User: The target is L-dopachrome isomerase, with this sequence: MPHFRLETNVSKSKVTPEILKKISAAVAKTLGKPESYVVVTIVPDQLMHWDGDDKPCGTATLMSIGSLGVEQNKKHAAVLYPLLKKELGIPDDRLYITFSDQSSSNVGYSGTTFQTILG
The starting binder is a 68-residue minibinder: QSLEEMRALLRQFRHNPEVARRYLRQMAEQAGDHGHEAEAVAEEYSDEDVIFAAWLILRRLIRRYERQ

Modelled complex:
């Protein structure tokens, strides 16, 4: 059920299946959820503007049903920012990550919702 | 095991996570060497994550029986 989505001006040529796998593993580990639940999406080649230039930057969302909160999000950020800098060259001061905690009623799967699945 | 019994079991998971954990342990045992992920989820993860893992396995079996 977790979804990590990144929009960035970084070139598609720099986004590889190996990078997606690394992000997936890191997301699963920091959330404490099975990796098979994780979806990672990277949207490269975006026309973006940050502080008057086009240097590497991005906006991201980490959505989850639970495992998000004031202290937990600090831990997630400490994992994700170094990883995205290392793998994609996005400086930690040119990236916003939104942590989106969803109730089970707000997430659909397999023709139903997680409220029906989970109770 | 009938479709009715499987559907009833599927509904139990959200009301009793221990039923879901037991189901996952049973499925992991039946899978042998391929059951490591299911066993790990049954033992190491939250009630909600266990319920979803069990739900995925049983739902797929139910859908196979429905596809005649």
């Amino acid at each position: 059920m977790p979804h990590f989505r990144l929009e960035t001006n970084v070139s598609k040529s720099k986004v590889t299946p190996e990078i997606l796998k690394k992000i997936s593993a890191a997301v699963a580990k920091t959330l404490g959820k099975p990796e098979s639940y994780v979806v990672v999406t990277i949207v490269p080649d975006q026309l973006m503007h940050w502080d008057g230039d086009d240097k590497p930057c991005g906006t991201a969302t980490l959505m989850s049903i639970g495992s998000l909160g004031v202290e937990q999000n600090k831990k997630h950020a400490a994992v994700l920012y170094p990883l995205l800098k290392k793998e994609l060259g996005i400086p930690d001061d040119r990236l916003y990550i939104t942590f989106s905690d969803q109730s089970s009623s707000n997430v659909g799967y397999s023709g139903t919702t997680f409220q029906t699945i989970l109770g | 095991q009938s479709l009715e019994e499987m559907r009833a079991l599927l509904r139990q998971f959200r009301h009793n996570p221990e039923v879901a954990r037991r189901y996952l342990r049973q499925m992991a045992e039946q899978a042998g060497d391929h059951g490591h992920e299911a066993e790990a989820v049954a033992e190491e993860y939250s009630d909600e994550d266990v319920i979803f893992a069990a739900w995925l396995i049983l739902r797929r079996l139910i859908r196979r029986y429905e596809r005649q």
Which part of the target does it cover, and how?

Model: It covers a mostly greasy, aromatic patch. The target's helices supply S36, Y37, F114, T116, I117 and L118, and its loops supply M1, G32, K33, P34, Y109, S110, T112 and G119. K33 adds a positive charge. Helix 4 of the binder does most of the work: D49 forms a salt bridge with K33, while I51, F52, W55 and L56 lie against greasy and aromatic residues. R14 on helix 1, E37 and V41 on helix 3, and Y45 in a loop complete the contact. All of this, structures and outcomes alike, is computed and may prove wrong.

User: Take I51→T and L56→F, both on helix 4. How does that mutant compare?

Model: It is a predicted loss, so the starting design remains the best design so far. Before the change, I51 packs against the target's L118 and L56 against its Y109. The mutant's placement is too uncertain to read new contacts. One plausible reason is that threonine, smaller and more polar than isoleucine, suits greasy L118 less well, but L56→F changes at the same time and may share the blame.

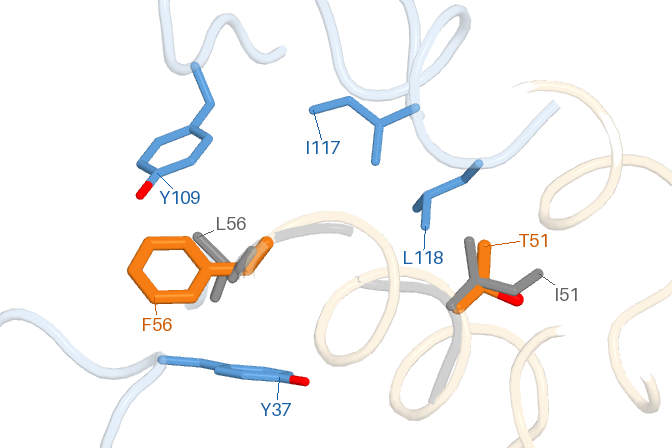
Binder substitutions I51→T and L56→F near target residues Y37, Y109, I117 and L118, with the old side chains gray, the new ones orange and the target blue. The close-ups each come from a single predicted structure, whose polar contacts are dashed; the text counts only contacts that most of the models share.

User: What about reversing two charges, with R14→E on helix 1 and E37→R on helix 3?

Model: The model expects a loss here too, and the best design so far is unchanged. R14 starts with a side-chain hydrogen bond to the backbone of the target's T116 and also touches L118 and G119; E37 hydrogen-bonds to S36. With both charges flipped, the mutant's pose is not reliable enough to show what replaces those contacts. Each new side chain may be poorly matched to its old partner, though the pair can't be separated.

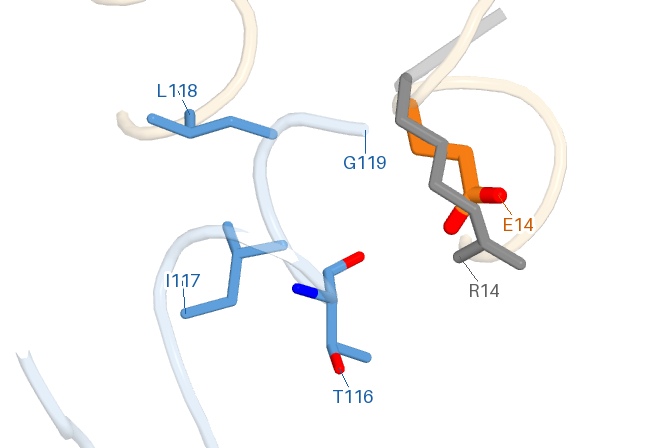
Binder substitution R14→E near target residues T116, I117, L118 and G119.

User: Next come two conservative substitutions: V41→I on helix 3 and E48→D at the start of helix 4. What happens?

Model: This is a predicted gain, and the mutant becomes the best design so far. The contacts look the same before and after: residue 41 rests on the target's P34, and residue 48 on L118. Isoleucine is slightly larger than valine, so it may cover P34 more fully, while aspartate keeps glutamate's charge on a shorter chain. Nothing shows which substitution matters more.

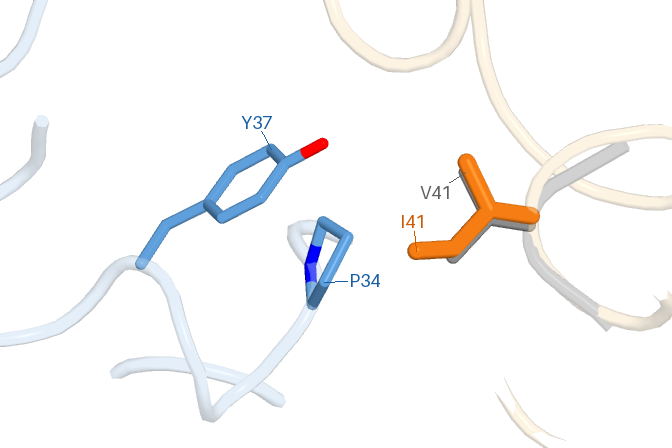
Binder substitution V41→I near target residues P34 and Y37.

User: Now Y45→F in the loop before helix 4, with A53→G within that helix. Better or worse?

Model: Better, by prediction: another gain, and both substitutions are carried forward. F45 keeps the contacts Y45 had with G32, K33 and P34 of the target. G53 keeps the hydrogen bond from its backbone to Y37, which needs no side chain. The visible difference is at I41, which now reaches Y37 as well as P34. Losing the tyrosine's polar hydroxyl may suit this greasy spot, but A53→G could equally be responsible.

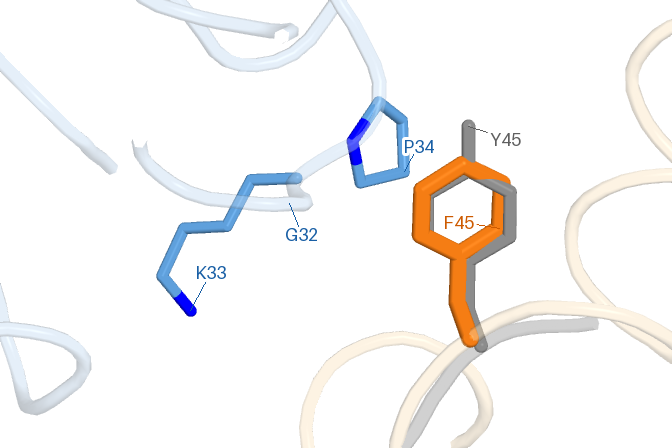
Binder substitution Y45→F near target residues G32, K33 and P34.

User: Suppose two acids go at once, E37→I and D49→S. What does the prediction say?

Model: It says a large loss, so both acids stay in the best design so far. D49 had a salt bridge with K33, contacts with P34 and Y37, and a backbone hydrogen bond to Y37. S49 keeps the backbone bond and the P34 contact, but loses the salt bridge and the packing on Y37. At position 37, the hydrogen bond to S36 disappears and isoleucine finds no steady partner. An uncharged serine can't answer K33's positive charge, which probably accounts for part of the drop.

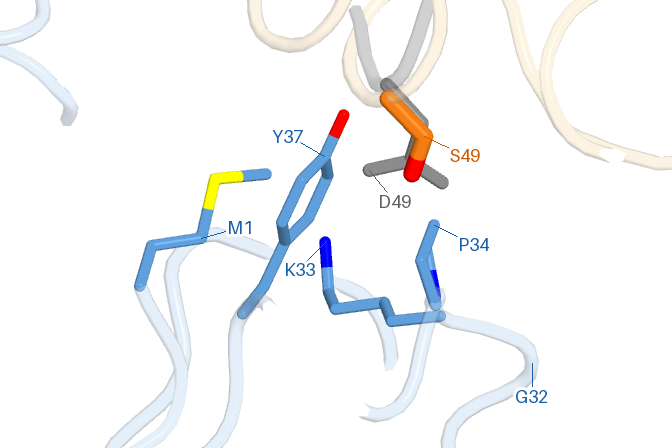
Binder substitution D49→S near target residues M1, G32, K33, P34 and Y37.

User: And F52→E with R59→M, both on helix 4?

Model: That gives a predicted loss, and the mutant is dropped. F52 sat among the target's M1, Y37, Y109 and F114. E52 gains a hydrogen bond to the backbone of M1 but no longer touches Y109. R59 had hydrogen-bonded to S110, both side chain and backbone, and M59 makes only faint contact there. R63 picks up a bond to the S110 backbone, and I51 and W55 each gain a neighbor, yet the outcome is still worse. A charged group is probably a poor replacement for phenylalanine among aromatic rings.

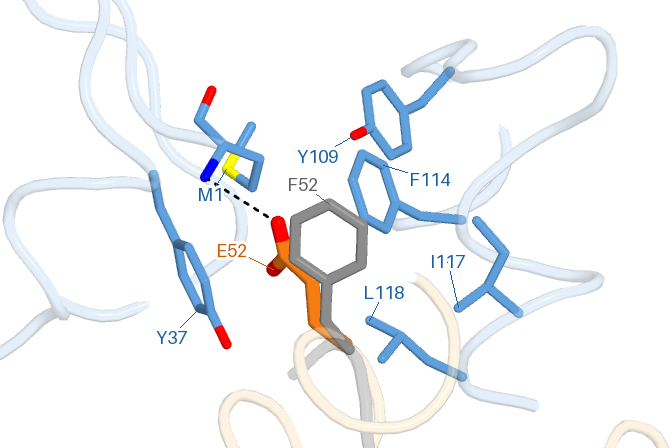
Binder substitution F52→E near target residues M1, Y37, Y109, F114, I117 and L118.

User: Try three together: E37→T, F45→M and R59→V. Where does that land?

Model: At a predicted loss, with the best design so far still in place. M45 holds on to P34 but lets go of G32 and K33. T37 loses the bond to S36, and V59 loses those to S110. The disturbance spreads, too: I41 drops P34 and Y37, and R14 drops its bond to the T116 backbone. Methionine is flexible and lacks an aromatic face, so it may cover the loop less well, but three simultaneous substitutions prevent a firm verdict.

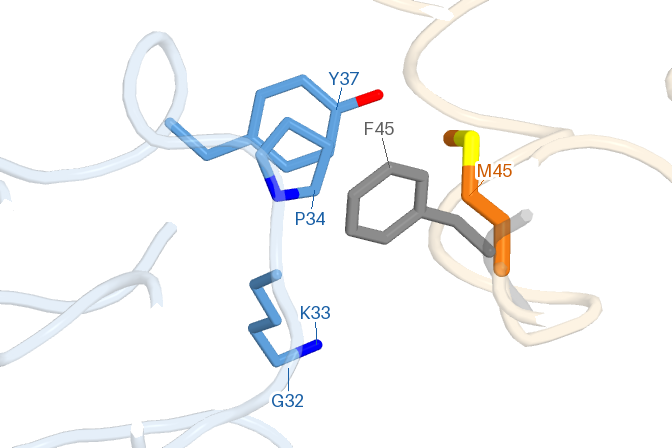
Binder substitution F45→M near target residues G32, K33, P34 and Y37.

User: On helix 3, what do E37→A and I41→F do?

Model: Together they bring a predicted loss, so neither is kept. A37 can't replace the hydrogen bond that E37 makes to the target's S36. F41 still meets P34 but gives up Y37, which I41 had been touching. The larger phenylalanine may fit this spot less neatly than isoleucine. Either substitution could be the main cause.

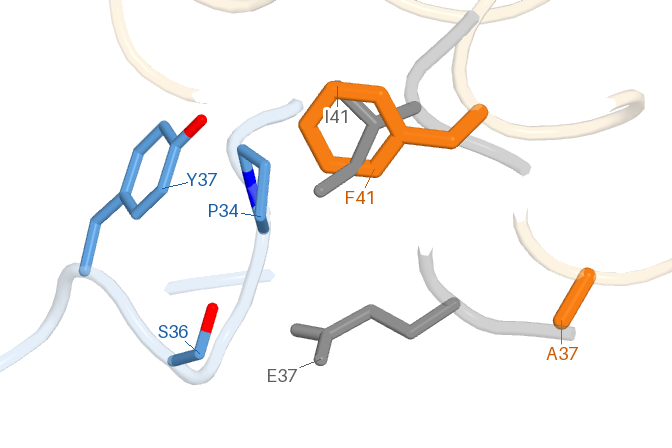
Binder substitutions E37→A and I41→F near target residues P34, S36 and Y37.

User: What if neighboring acids become aromatic, with D48→W and D49→Y?

Model: The prediction is a large loss, and the best design so far keeps both aspartates. D48 touches L118, while D49 pairs with K33, packs on P34 and Y37, and bonds to Y37 through its backbone. The mutant's pose is uncertain, so its own contacts can't be trusted. Two bulky rings replace two small acids, which removes the negative charge facing K33; that is a likely contributor.

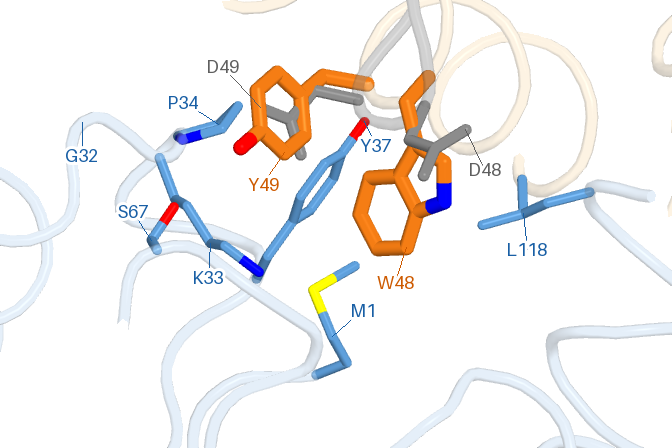
Binder substitutions D48→W and D49→Y near target residues M1, G32, K33, P34, Y37, S67 and L118.

User: Consider F45→Y, I51→R and R59→K in one mutant. Does it help?

Model: No, the model gives a loss, and nothing is carried forward. Y45 touches the same three target residues as F45, and R51 still reaches L118. K59, however, loses the hydrogen bonds R59 made to S110, and R14 swaps its packing on L118 for packing on T116. Placing a positive charge against greasy L118 may be costly even though contact remains, but the loss at 59 is an equally fair suspect.

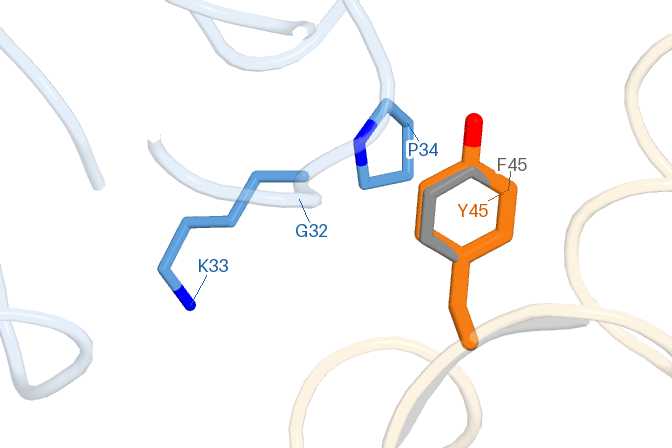
Binder substitution F45→Y near target residues G32, K33 and P34.

User: Then D49→E, W55→V and L56→V, all on helix 4?

Model: A large predicted loss, so that mutant is set aside. Beforehand, D49 holds K33, W55 spans the target's Y109, S110 and I117, and L56 rests on Y109. The new pose can't be read with confidence. D49→E keeps the charge, so charge alone doesn't explain the result; replacing tryptophan with much smaller valine probably removes a good deal of covering surface. The three effects remain tangled.

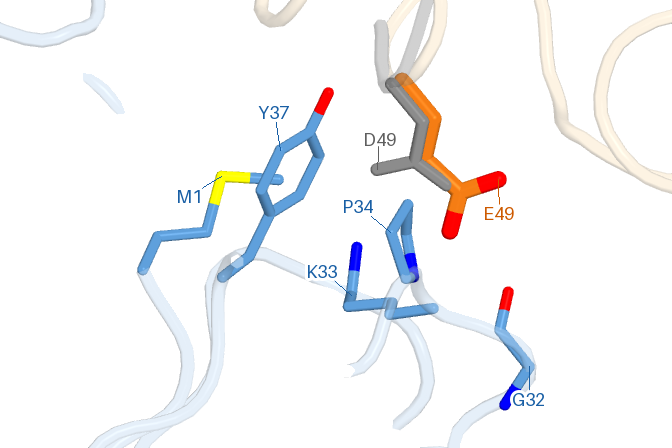
Binder substitution D49→E near target residues M1, G32, K33, P34 and Y37.

User: How about H36→A on helix 3, with L56→K and I57→V on helix 4?

Model: This one is a predicted gain, and all three substitutions enter the best design so far. Positions 36 and 57 have no steady target contact before or after. K56 keeps L56's contact with Y109 and adds Y37, while W55 also gains T112. Lysine's longer chain may help it reach both tyrosines, although the quieter substitutions could contribute through the binder's own fold.

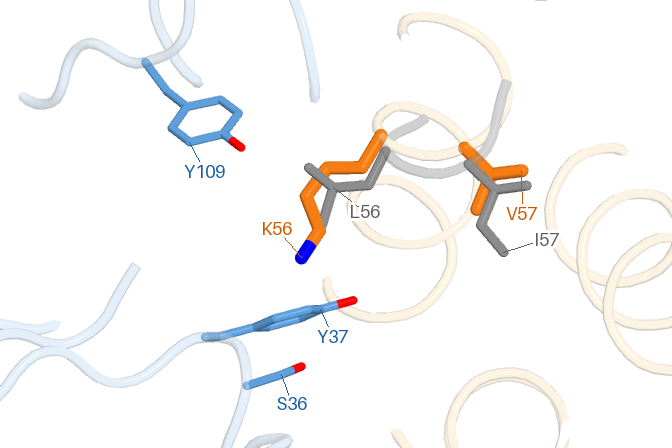
Binder substitutions L56→K and I57→V near target residues S36, Y37 and Y109.

User: Two more away from the target: E29→A on helix 2 and H34→D on helix 3. Any effect?

Model: Essentially none is predicted, and the best design so far is retained. Neither position has a steady contact with the target, before or after, which fits the flat result.

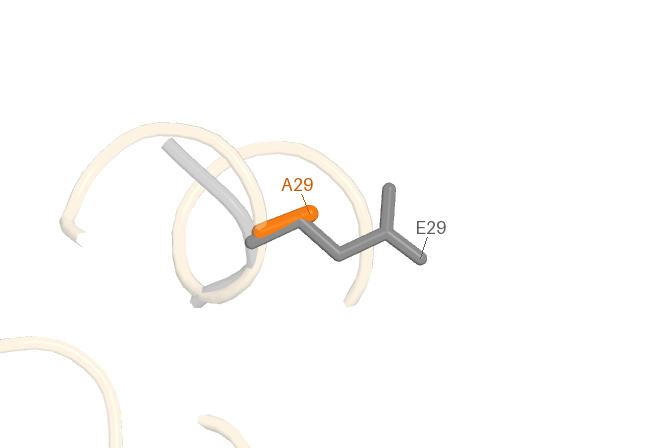
Binder substitution E29→A, with no target residue close enough to be drawn.

User: What of R7→Y and R14→K on helix 1, plus V50→A on helix 4?

Model: They produce a large predicted loss, so the mutant goes no further. The contacts don't explain it. K14 keeps the hydrogen bond to the T116 backbone and the packing on L118 and G119, while positions 7 and 50 touch nothing steadily in either version. The cause may lie in the binder's own fold, but that is only a guess.

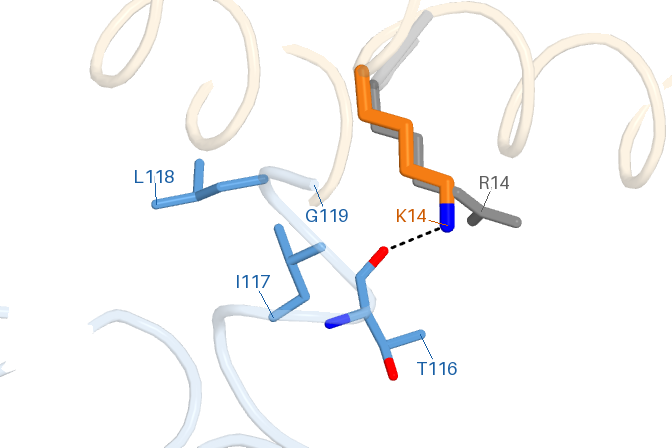
Binder substitution R14→K near target residues T116, I117, L118 and G119.

User: And S2→T near the start of the chain, R14→K again, and I51→R?

Model: The outcome is a predicted loss, leaving the best design so far as it was. K14 keeps its bond to the T116 backbone and its contact with G119 but loses L118. R51 still touches L118, and position 2 has no steady contact either way. A charged arginine where isoleucine met a greasy leucine is a reasonable suspect, alongside the weaker hold at 14.

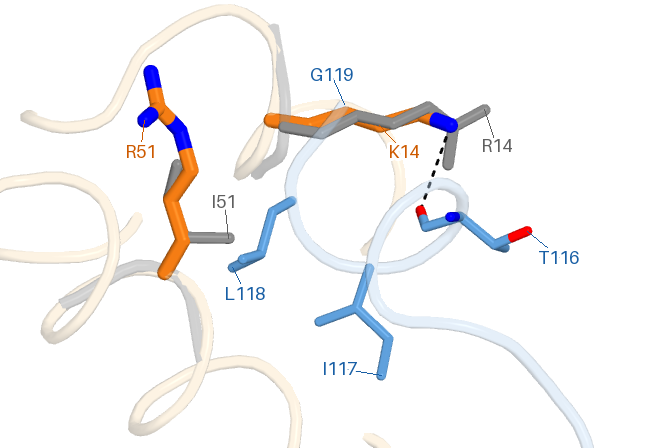
Binder substitutions R14→K and I51→R near target residues T116, I117, L118 and G119.

User: Pair I51→R with E37→H instead. What then?

Model: A large loss, according to the prediction, and neither substitution is adopted. H37 keeps the hydrogen bond to S36 and even packs on it. R51 trades its packing on L118 for a hydrogen bond to that residue's backbone, and R14 also leaves L118, bonding to the Q115 backbone as well. Less greasy cover over L118 may explain part of the drop, but not clearly its full size.

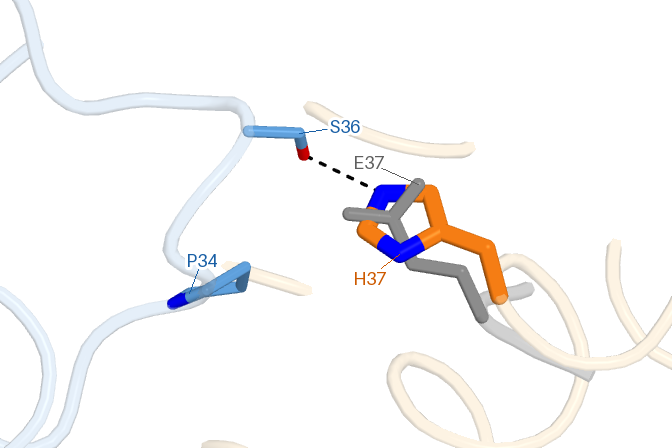
Binder substitution E37→H near target residues P34 and S36.

User: Last, I51→R with E29→A?

Model: Again a predicted loss, so the best design so far stands. R51 still packs on L118, and position 29 still touches nothing. Since E29→A was also part of the mutant that showed no real change, I51→R is the likelier cause: arginine's charge probably suits L118 less than isoleucine does.

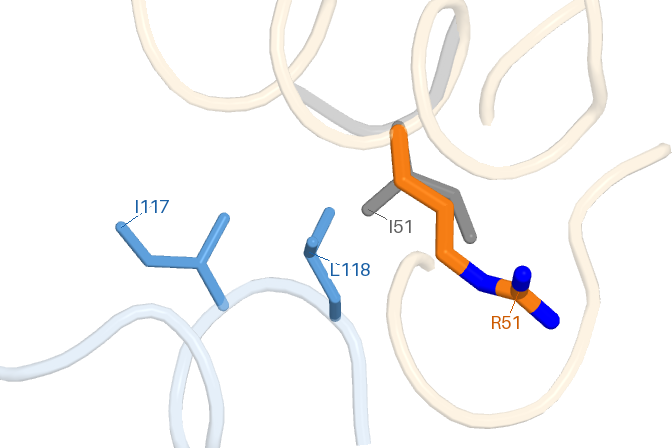
Binder substitution I51→R near target residues I117 and L118.

User: So which design finishes on top, and what does this target want from a binder?

Model: The overall best is the mutant that added H36→A, L56→K and I57→V to the earlier V41→I, E48→D, Y45→F and A53→G. It is a large predicted gain over the start, with a confidently modelled interface. Its sequence is: QSLEEMRALLRQFRHNPEVARRYLRQMAEQAGDHGAEAEAIAEEFSDDDVIFGAWKVLRRLIRRYERQ

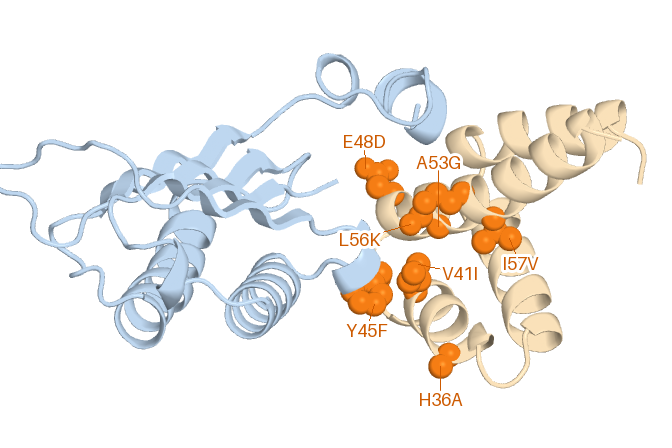
The whole final complex, with the target pale blue, the binder pale orange and the side chains that differ from the start shown as orange spheres.

The predictions favor an acid at 49, facing the target's K33. Aspartate is the best choice seen; serine, tyrosine and glutamate all appear in large losses, though always with other substitutions. They also favor greasy side chains on helix 4: isoleucine at 51 against L118, phenylalanine at 52 among Y37, Y109 and F114, and tryptophan at 55 along Y109 to I117. Arginine at 51 is the clearest thing to avoid, since it loses in every combination tried.

Around P34, isoleucine at 41 and phenylalanine at 45 look best, with tyrosine at 45 a close relative whose effect is never isolated. At 56, lysine reaches both Y37 and Y109, and it arrives with a gain. Glutamate at 37, bonding to S36, and arginine at 14, bonding to the T116 backbone, are worth keeping: every replacement tried there comes with a loss, but never alone. Contacts are only a partial guide, because lysine at 14 can preserve them all in a mutant that still falls far behind.